# Designing a Minibinder Against a Spore Coat Protein U Domain

The target is a spore coat protein U domain-containing protein from Hyphomicrobiales.

Target sequence: MTTIVSTKCQFENFGNIDFGTVGALSSAKVKATGNIGVRCTYETPYKITINDGQNASNGVRRMKGEKSFLPYELFQQDCKTSWTNASPLSGKGTTVNTINNHPVCAKIVAPLATAPDSGTYTDTVIATITF

Starting minibinder: MKTEEIKLPIDLLIPENQEIILIKKDGKLTAKVYDYQEKKFVPSDIDVVLEYLKENPDYKVVKYIDLD

Co-folded model of the target and the binder:
Amino acid sequence: MTTIVSTKCQFENFGNIDFGTVGALSSAKVKATGNIGVRCTYETPYKITINDGQNASNGVRRMKGEKSFLPYELFQQDCKTSWTNASPLSGKGTTVNTINNHPVCAKIVAPLATAPDSGTYTDTVIATITF
Amino acid sequence: MKTEEIKLPIDLLIPENQEIILIKKDGKLTAKVYDYQEKKFVPSDIDVVLEYLKENPDYKVVKYIDLD
């Protein structure tokens, strides 16, 4: 008797990456942490990419404010390896009962030439899993 | 080969009223600013703070401490 099990991956435990409140005069070492969890079938290899968002300029991600933009970068867990379409995260499913969590490290791109304008800054990125 | 996608919002707020403390001692001026991530006042470059205050004349120094 042979049972055929389809390969599957599903995103879980993801949400907004929130820098929170950041002072205009704060240091350029502002960080935030997000998460991208996946639940995949046993031994399913996968790659996860993150695009440059809605406001990128010259390959640099930016959040959009009312009057200006604020550059930022996304990294994998080590806060050193870029997480981009060209620099994906590779993983392998363990079980359908296990979420494999992949932290996202976000940083404001330093140095800031001048103090940024006040207000709310936002962007949206798309994460894609291929399996 | 299969794919699935999600959207991840990125958010940040820069408040209008970051609190600044100026401290004068021995004729020298230094600054501290409120760090919202550390939740305390931290040292900041006095020249950067003063330039910011010139460009934002309605901005409030919440405390000035003259020790002279």

Every structure and every binding outcome described here was computed, and none has been measured in a laboratory.

## Along the first strand and into its loop

Trial 1 was Lys2→Arg + Leu8→Ala + Leu13→Lys + Ser44→Gly. The modified binder was predicted to bind the target about as well as the parent sequence, so the parent stayed. The first three positions lie on the binder's first strand, which pairs with the target's backbone. Arg2 lost Lys2's hydrogen bond to the target's Ser6 and sat near the like-charged Lys8 of the target. Ala8 kept contact with Phe14 but no longer reached Ile36 or Val125, and Lys13 gave up Gly119. Ser44, in a loop, had hardly met the target. The backbone pairing at all three strand positions survived, which may have cushioned the lost side-chain contacts.

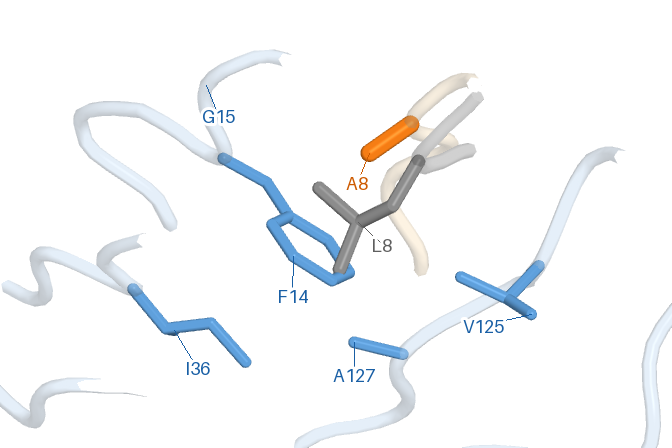
Leu8→Ala, with the old side chain in gray, the new one in orange and target residues including Phe14, Ile36 and Val125 in blue. Here and below, any dashes link polar atoms that lie close in one sampled model; the description keeps to bonds found in a majority of the models.

Trial 2 was Lys2→Ala + Leu12→Phe + Ile14→Ala + Val48→Ala. With these swaps in place, binding was predicted to be weaker than for the parent sequence, which was kept. Ala2 lost the side-chain hydrogen bonds to Ser6 and to the backbone of Thr7. Phe12 touched the same target residues as Leu12 had. In the loop after the strand, Ile14 had packed against the target's Ala24, Pro116, Ser118 and Tyr121; Ala14 kept only Ser118. Helix residue 48 was marginal before and after. Alanine's small side chain probably left position 14 underfilled, though the trial can't separate that from the other changes.

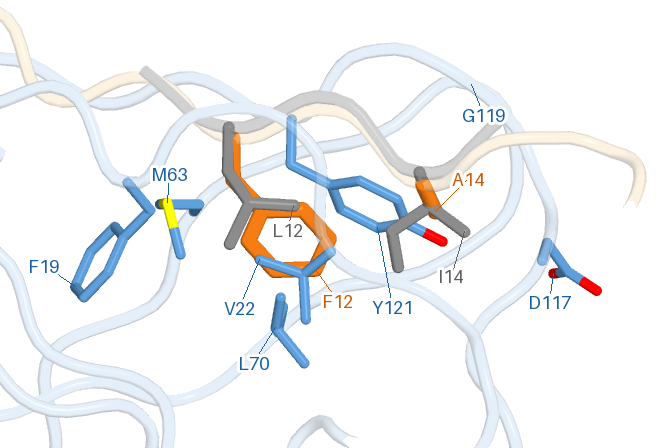
Leu12→Phe and Ile14→Ala, shown with target residues including Phe19, Met63, Leu70 and Tyr121.

Trial 3 was Asp11→Leu + Leu13→Ala + Ile14→Phe + Pro15→Leu. The combined effect on binding was predicted to be detrimental, and the parent sequence stayed. Leu11 replaced a hydrogen bond to the target's Asn16 with packing on Asn16, Asp18 and Thr122. Ala13 lost Gly119. Phe14 reached Val22, Gly23 and Leu112 but let go of Ser118, while Leu15 gained a backbone hydrogen bond with Val22. More contact did not mean better predicted binding here. One possible cost is that Leu11 put a greasy side chain beside polar and charged target residues.

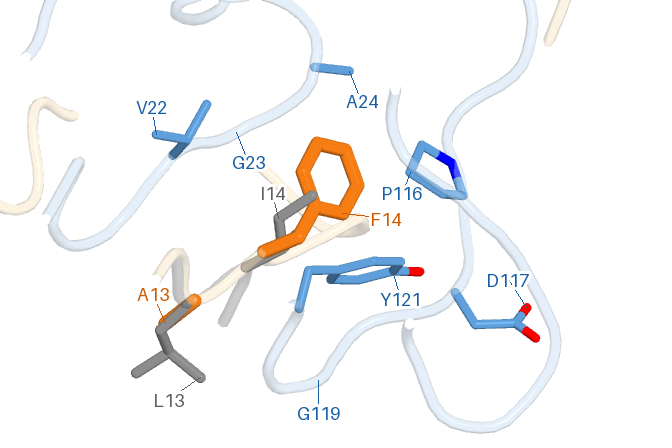
Leu13→Ala and Ile14→Phe, beside target residues including Val22, Ala24, Pro116 and Tyr121.

Trial 4 was Thr3→Ser + Pro9→Phe + Gln18→Lys + Gln37→Thr. This version was predicted to bind the target more loosely than the parent sequence, which was retained. Ser3 made only marginal contact where Thr3 had packed on Thr130. Phe9 kept Asn16 and added Thr124. The larger changes were in the loops: Gln18 had packed on Gly23 and Leu25 and hydrogen-bonded to the backbone of Ala24 and Leu25, and Gln37 had packed on Val30 and bonded to the backbone of Lys31. Both replacements lost all steady contact with the target. The loss of those two polar anchors is a plausible reason for the result.

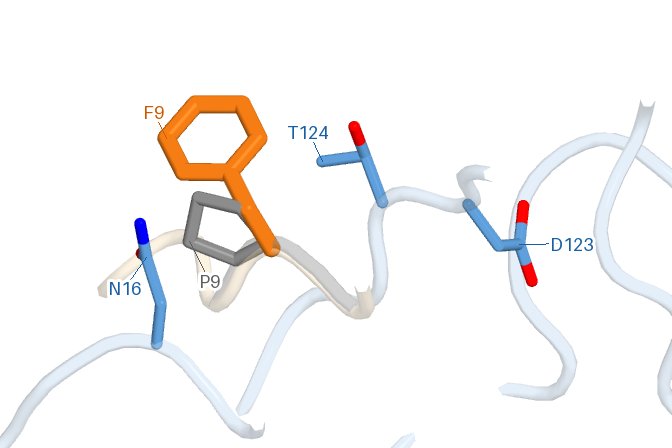
Pro9→Phe, near the target's Asn16, Asp123 and Thr124.

## The strand's greasy and polar positions

Trial 5 was Glu4→Ile + Leu8→Glu + Ile10→Glu + Asp11→Leu. With this set in place, binding was predicted to be much weaker than for the parent sequence, which stayed. In the parent, Leu8 packed on the target's Phe14, Ile36 and Val125, and Ile10 on Ile17, Phe19, Met63, Tyr72 and Asp123. The model could not place the new version reliably, so its contacts can't be read. A likely problem is negative charge at two positions that had faced mostly greasy residues, with Asp123 also close to position 10.

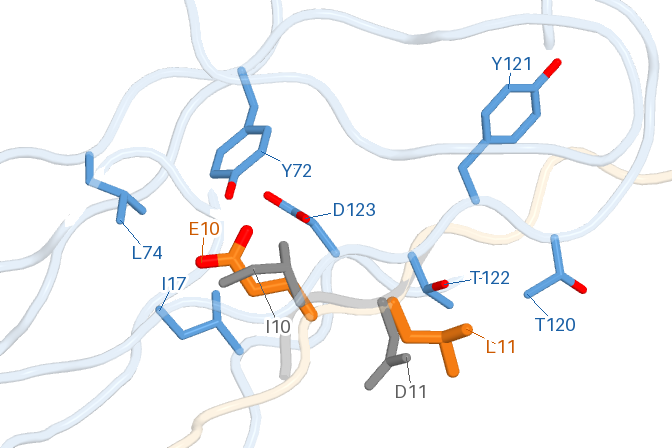
Ile10→Glu and Asp11→Leu, with target residues including Ile17, Tyr72, Thr122 and Asp123.

Trial 6 was Glu4→Asn + Leu8→Ala + Pro15→Phe + Tyr34→Leu. The effect of this combination was predicted to be detrimental, so the parent sequence held. Asn4 kept its packing on Phe11 and added a side-chain hydrogen bond to the backbone of the target's Cys9. Ala8 again lost Ile36 and Val125. Phe15 still packed on Thr21 and gained backbone hydrogen bonds with Val22 and Ala24, while Tyr34 had scarcely met the target to begin with. Nearby, the binder's Leu12 lost Leu70 and Tyr36 lost Thr21. Weaker greasy packing may have outweighed the new hydrogen bonds.

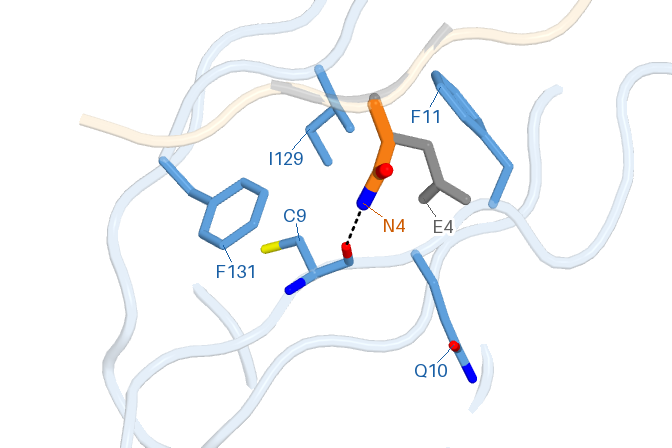
Glu4→Asn, beside the target's Cys9, Gln10, Phe11, Ile129 and Phe131.

Trial 7 was Glu4→Asp + Ile10→Lys + Ile14→Tyr + Val49→Thr. This binder was predicted to bind the target far more loosely than the parent sequence, which was kept. Again the model gave no reliable placement, so only the old contacts can be discussed. Ile10 and Ile14 had both packed into largely greasy surroundings, Glu4 had touched Phe11, and helix residue Val49 had sat at the margin near Leu25. A charged lysine at position 10 probably suited those surroundings poorly, but the blame can't be assigned to one swap.

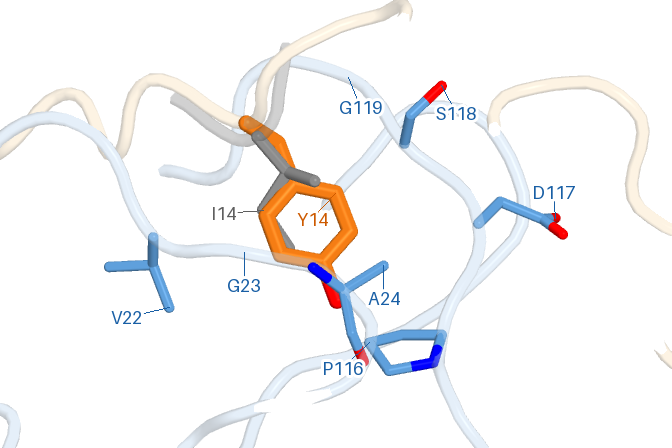
Ile14→Tyr, with target residues including Ala24, Pro116 and Ser118.

Trial 8 was Ile6→Val alone. With this swap in place, binding was predicted to be about the same as for the parent sequence, and Ile6 stayed. On the first strand, Val6 kept Phe11, Phe14 and the backbone pairing with the target's Ala127, losing only the side-chain packing on Ala127. Valine is slightly smaller but equally greasy, which fits the small change.

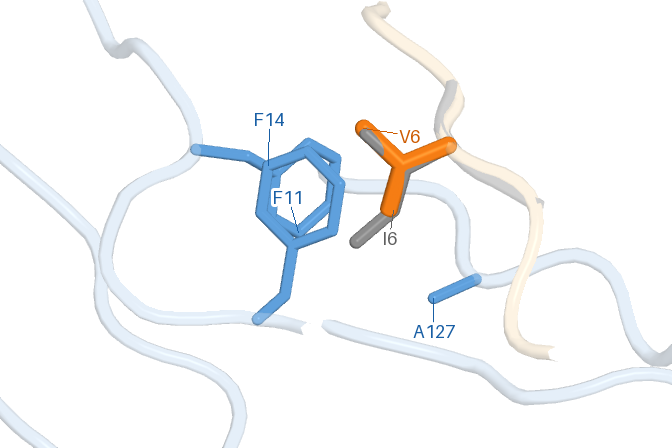
Ile6→Val, beside the target's Phe11, Phe14 and Ala127.

Trial 9 was Glu5→Lys + Ile6→Val + Glu55→Lys + Val61→Gly. The effect of the four swaps together was predicted to be favorable, and all four were carried into a new parent sequence. Lys5 kept Glu5's packing on the target's Ile126 and Thr128 and added a hydrogen bond to Thr128. Val6 behaved as it had alone. Positions 55, on the helix, and 61, in a loop, had no steady contact with the target before or after. The new bond at Lys5 may have helped, but no trial isolated it.

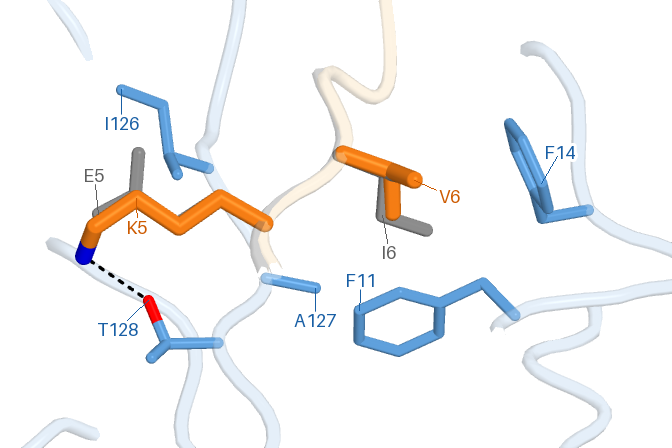
Glu5→Lys and Ile6→Val, near target residues including Phe11, Ile126 and Thr128.

## Around the loop that follows the strand

Trial 10 was Pro15→Ile alone. The swapped binder was predicted to bind the target more loosely than the parent sequence, so Pro15 remained. Ile15 still packed on Thr21 and even gained a backbone hydrogen bond with Val22. Elsewhere, the binder's Lys2 lost its bond to Ser6 and Leu12 lost Leu70. Proline's ring stiffens the backbone, and losing that stiffness may have cost more than the extra bond returned.

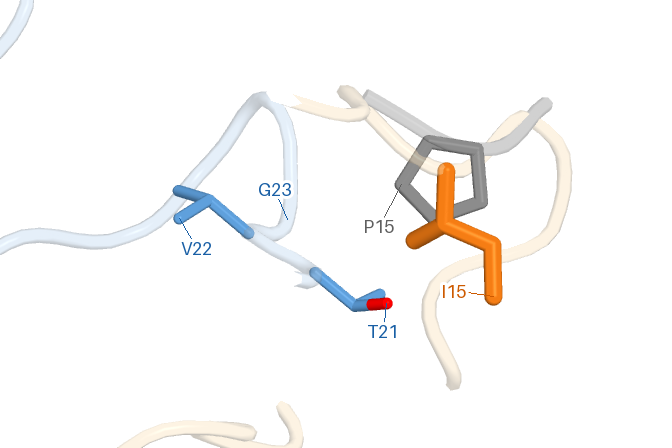
Pro15→Ile, with the target's Thr21, Val22 and Gly23.

Trial 11 was Lys5→Glu + Leu12→Thr + Gln18→Glu + Gln37→Ala. With these swaps in place, binding was predicted to be far weaker than for the parent sequence, which stayed. Glu5 lost the hydrogen bond to Thr128. Thr12 gave up Val22 and Leu70, gaining a side-chain hydrogen bond to the backbone of Gly20. Glu18 and Ala37 lost all steady contact, including the hydrogen bonds both glutamines had made. Putting a smaller, more polar side chain in Leu12's greasy site was probably one cost among several.

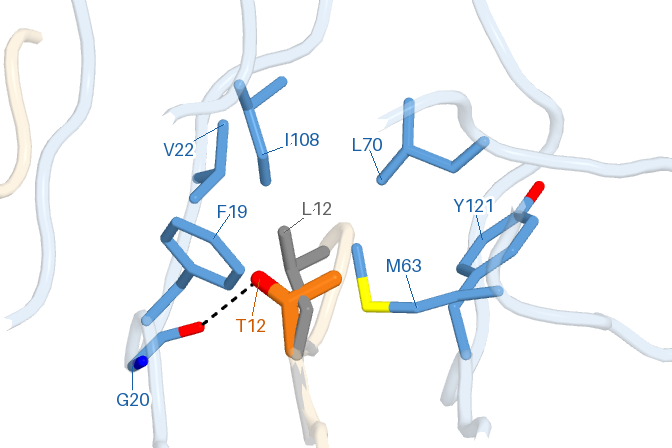
Leu12→Thr, surrounded by target residues including Phe19, Val22, Met63, Leu70 and Tyr121.

Trial 12 was Lys63→Arg alone. Its effect on binding was predicted to be neutral, and Lys63 stayed. This residue sits on the binder's fifth strand, with no steady contact with the target in either form. The swap also preserved the positive charge, so little change is unsurprising.

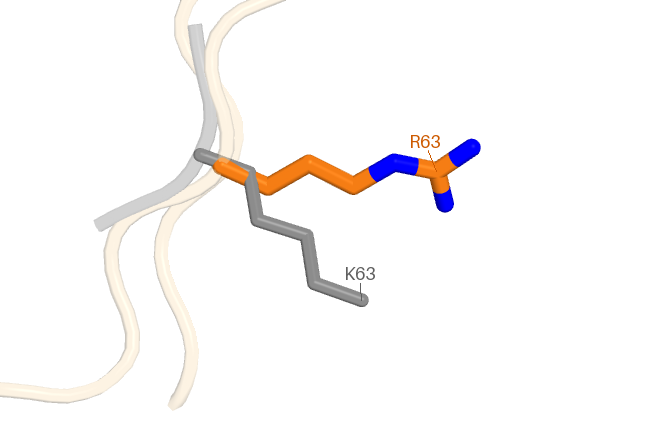
Lys63→Arg, at a position with no target residue close enough to be drawn.

Trial 13 was Lys2→Ile + Pro9→Ile + Ile10→Val + Gln37→Leu. This version was predicted to bind the target more loosely, leaving the parent sequence in place. Ile2 lost the hydrogen bonds to Ser6 and the backbone of Thr7, and Leu37 lost the one to the backbone of Thr21. Ile9 kept Asn16 and added a backbone hydrogen bond to it. Val10 held most of its greasy contacts but no longer packed on Asp123. Greasy side chains cannot replace the hydrogen bonds made by Lys2 and Gln37, which may explain much of the loss.

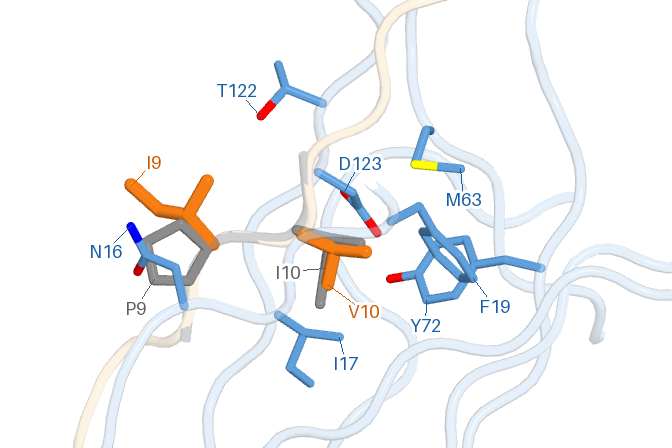
Pro9→Ile and Ile10→Val, with target residues including Asn16, Phe19, Met63 and Tyr72.

## From the loop's edge to distant surface

Trial 14 was Glu16→Lys alone. With it in place, binding was predicted to be about the same as for the parent sequence, so Glu16 stayed. In the loop, both side chains packed on the target's Ser118. Reversing the charge mattered little, perhaps because this neutral neighbor favors neither sign.

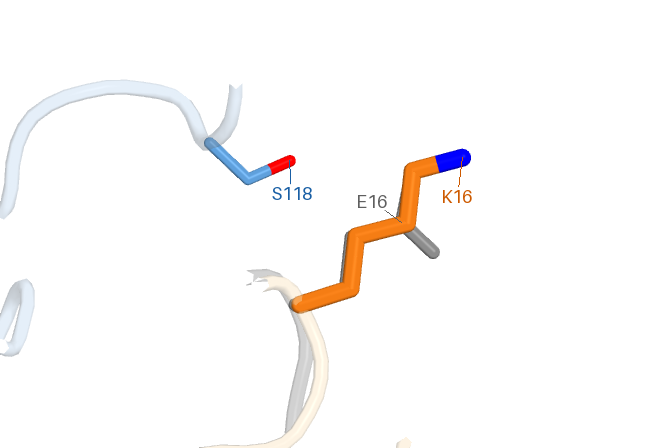
Glu16→Lys, beside the target's Ser118.

Trial 15 was Glu4→Lys alone. The effect was predicted to be neutral, and Glu4 was kept. Lys4 gained a side-chain hydrogen bond to the backbone of Cys9 but lost packing on Ile129 and Phe131, while still touching Phe11 and pairing with the backbone of Ile129. The gain and the loss may roughly have cancelled.

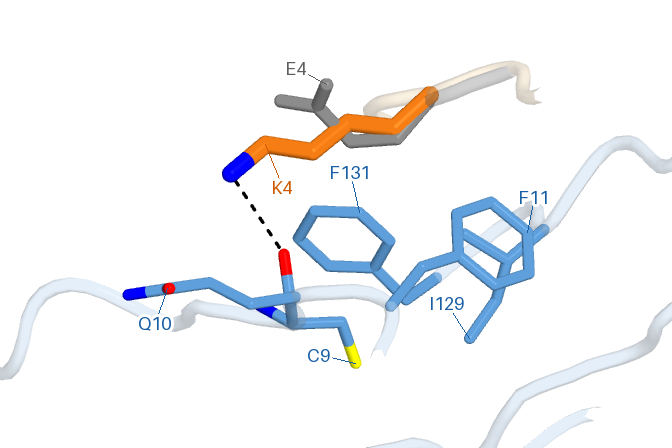
Glu4→Lys, near target residues including Cys9, Phe11, Ile129 and Phe131.

Trial 16 was Tyr59→Asn alone. The new binder was predicted to bind the target more tightly than the parent sequence, and Asn59 was carried forward. This loop position made no steady contact with the target before or after. Elsewhere, the binder's Tyr36 gained Val22, but Gln18 lost hydrogen bonds to Ser26 and the backbone of Leu25. The contacts don't explain the improvement.

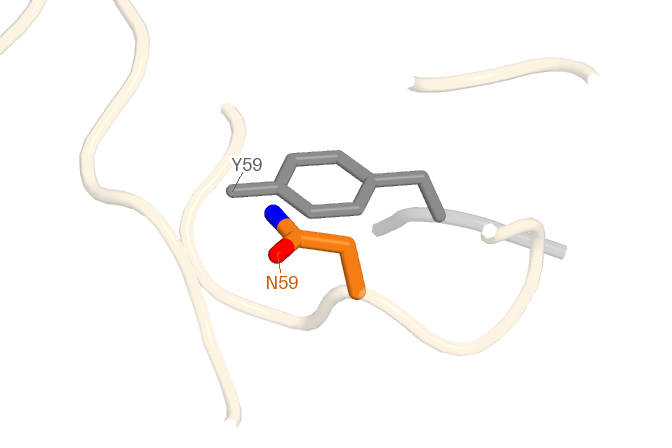
Tyr59→Asn, in a loop with no target residue close enough to be drawn.

## Returning to the first strand

Trial 17 was Glu4→Leu + Lys5→Tyr + Leu8→Ile + Ile10→Trp. With these swaps in place, binding was predicted to be far weaker than for the parent sequence, which remained. Leu4 left Gln10 and Phe11 for Ile129 and Phe131, and Tyr5 lost the hydrogen bond to Thr128. Ile8 lost Phe14 and Val125. Trp10 gave up Met63 and Tyr72 while reaching Leu74, Val104 and Ala106. Tryptophan's bulk may not have fitted where Ile10 had packed, although four swaps changed together.

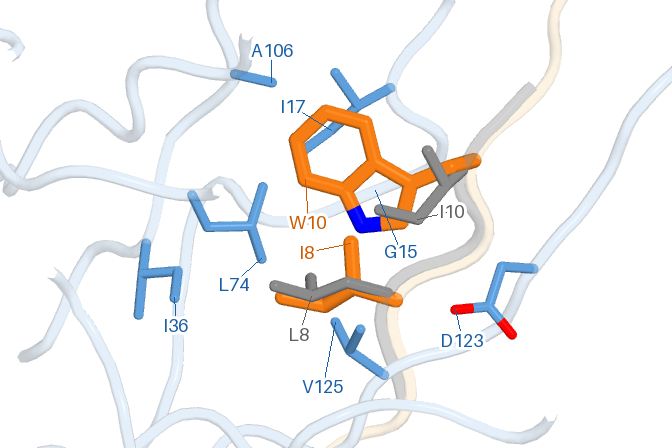
Leu8→Ile and Ile10→Trp, with target residues including Ile17, Ile36, Leu74 and Val125.

Trial 18 was Val33→Asn alone. The effect on binding was predicted to be neutral, and Val33 stayed. This third-strand residue had packed on the target's Leu25; Asn33 only grazed it. A single contact at the edge was probably worth little.

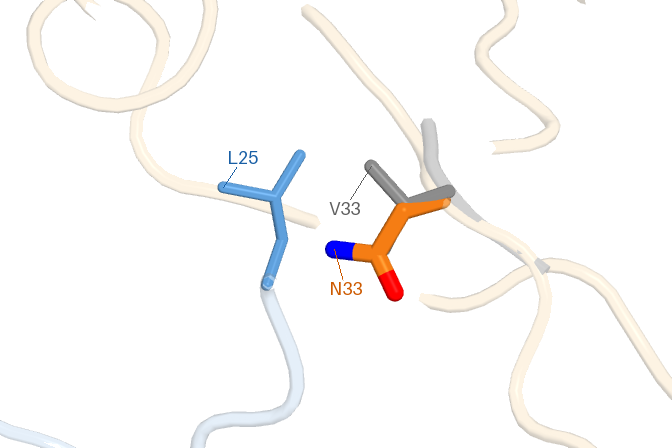
Val33→Asn, beside the target's Leu25.

Trial 19 was Glu4→Lys + Lys5→Tyr + Pro9→Glu + Asp11→Pro. This binder was predicted to bind the target about as well as the parent sequence, which was not replaced. Lys4 again bonded to the backbone of Cys9, while Tyr5 lost the bond to Thr128. Glu9 gained a hydrogen bond to Thr124 and a backbone one to Asn16. Pro11 lost the bond to Asn16 and the backbone pairing with Ile17. The new polar contacts at position 9 may have offset the losses at position 11.

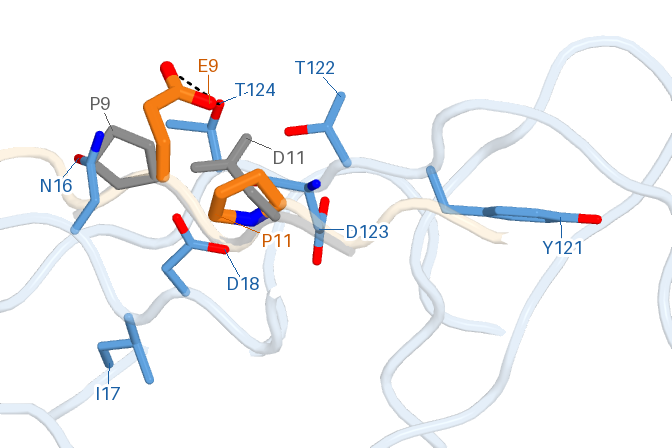
Pro9→Glu and Asp11→Pro, near target residues including Asn16, Ile17, Asp18 and Thr124.

The best design overall was therefore the parent sequence set in trial 16, carrying Glu5→Lys, Ile6→Val, Glu55→Lys, Tyr59→Asn and Val61→Gly. It was predicted to bind far more tightly than the starting minibinder.

Best design: MKTEKVKLPIDLLIPENQEIILIKKDGKLTAKVYDYQEKKFVPSDIDVVLEYLKKNPDNKGVKYIDLD

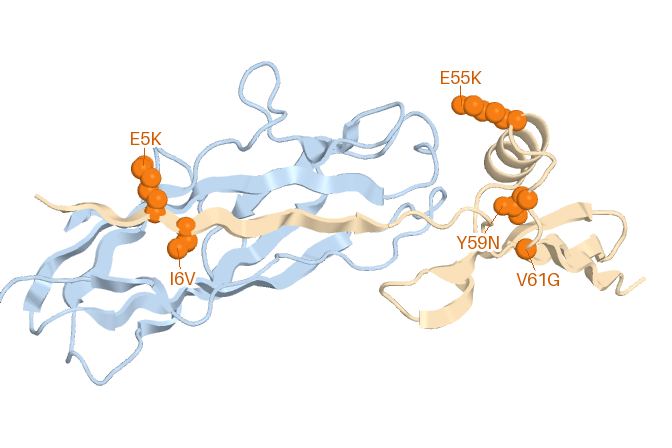
The whole complex, with the target in pale blue, the binder in pale orange and the side chains that differ from the start as orange spheres.

## What this target wants from a binder

The predictions favor a first strand that pairs with the target's backbone and presents greasy side chains of the right size. Ile10 and Leu12 sit at the center of that surface. Every set that replaced either one lost, whether the newcomer was charged, smaller or bulkier, though always alongside other changes. Position 6 accepts isoleucine or valine. Leu8 is less clear: alanine appeared in one neutral set and one losing set, while glutamate and isoleucine appeared only in sets that lost badly.

Polar side chains appear to belong around that core. Lys2 and Gln18 make hydrogen bonds that their losing replacements did not keep in full, and Gln37 fared best left alone, but none of these was tested singly. Lysine at position 5 looks promising, again without isolated proof. Position 4 tolerates glutamate or lysine.

In the loop, the predictions favor keeping Ile14, whose replacements all came in losing sets, and Pro15, whose swap to isoleucine was harmful on its own. Positions 16 and 33 look forgiving. Tyr59→Asn is a reminder that a residue away from the interface can still matter, even when the contacts don't show why. Above all, the predictions advise against charge at position 10, and against judging a swap by added contacts alone.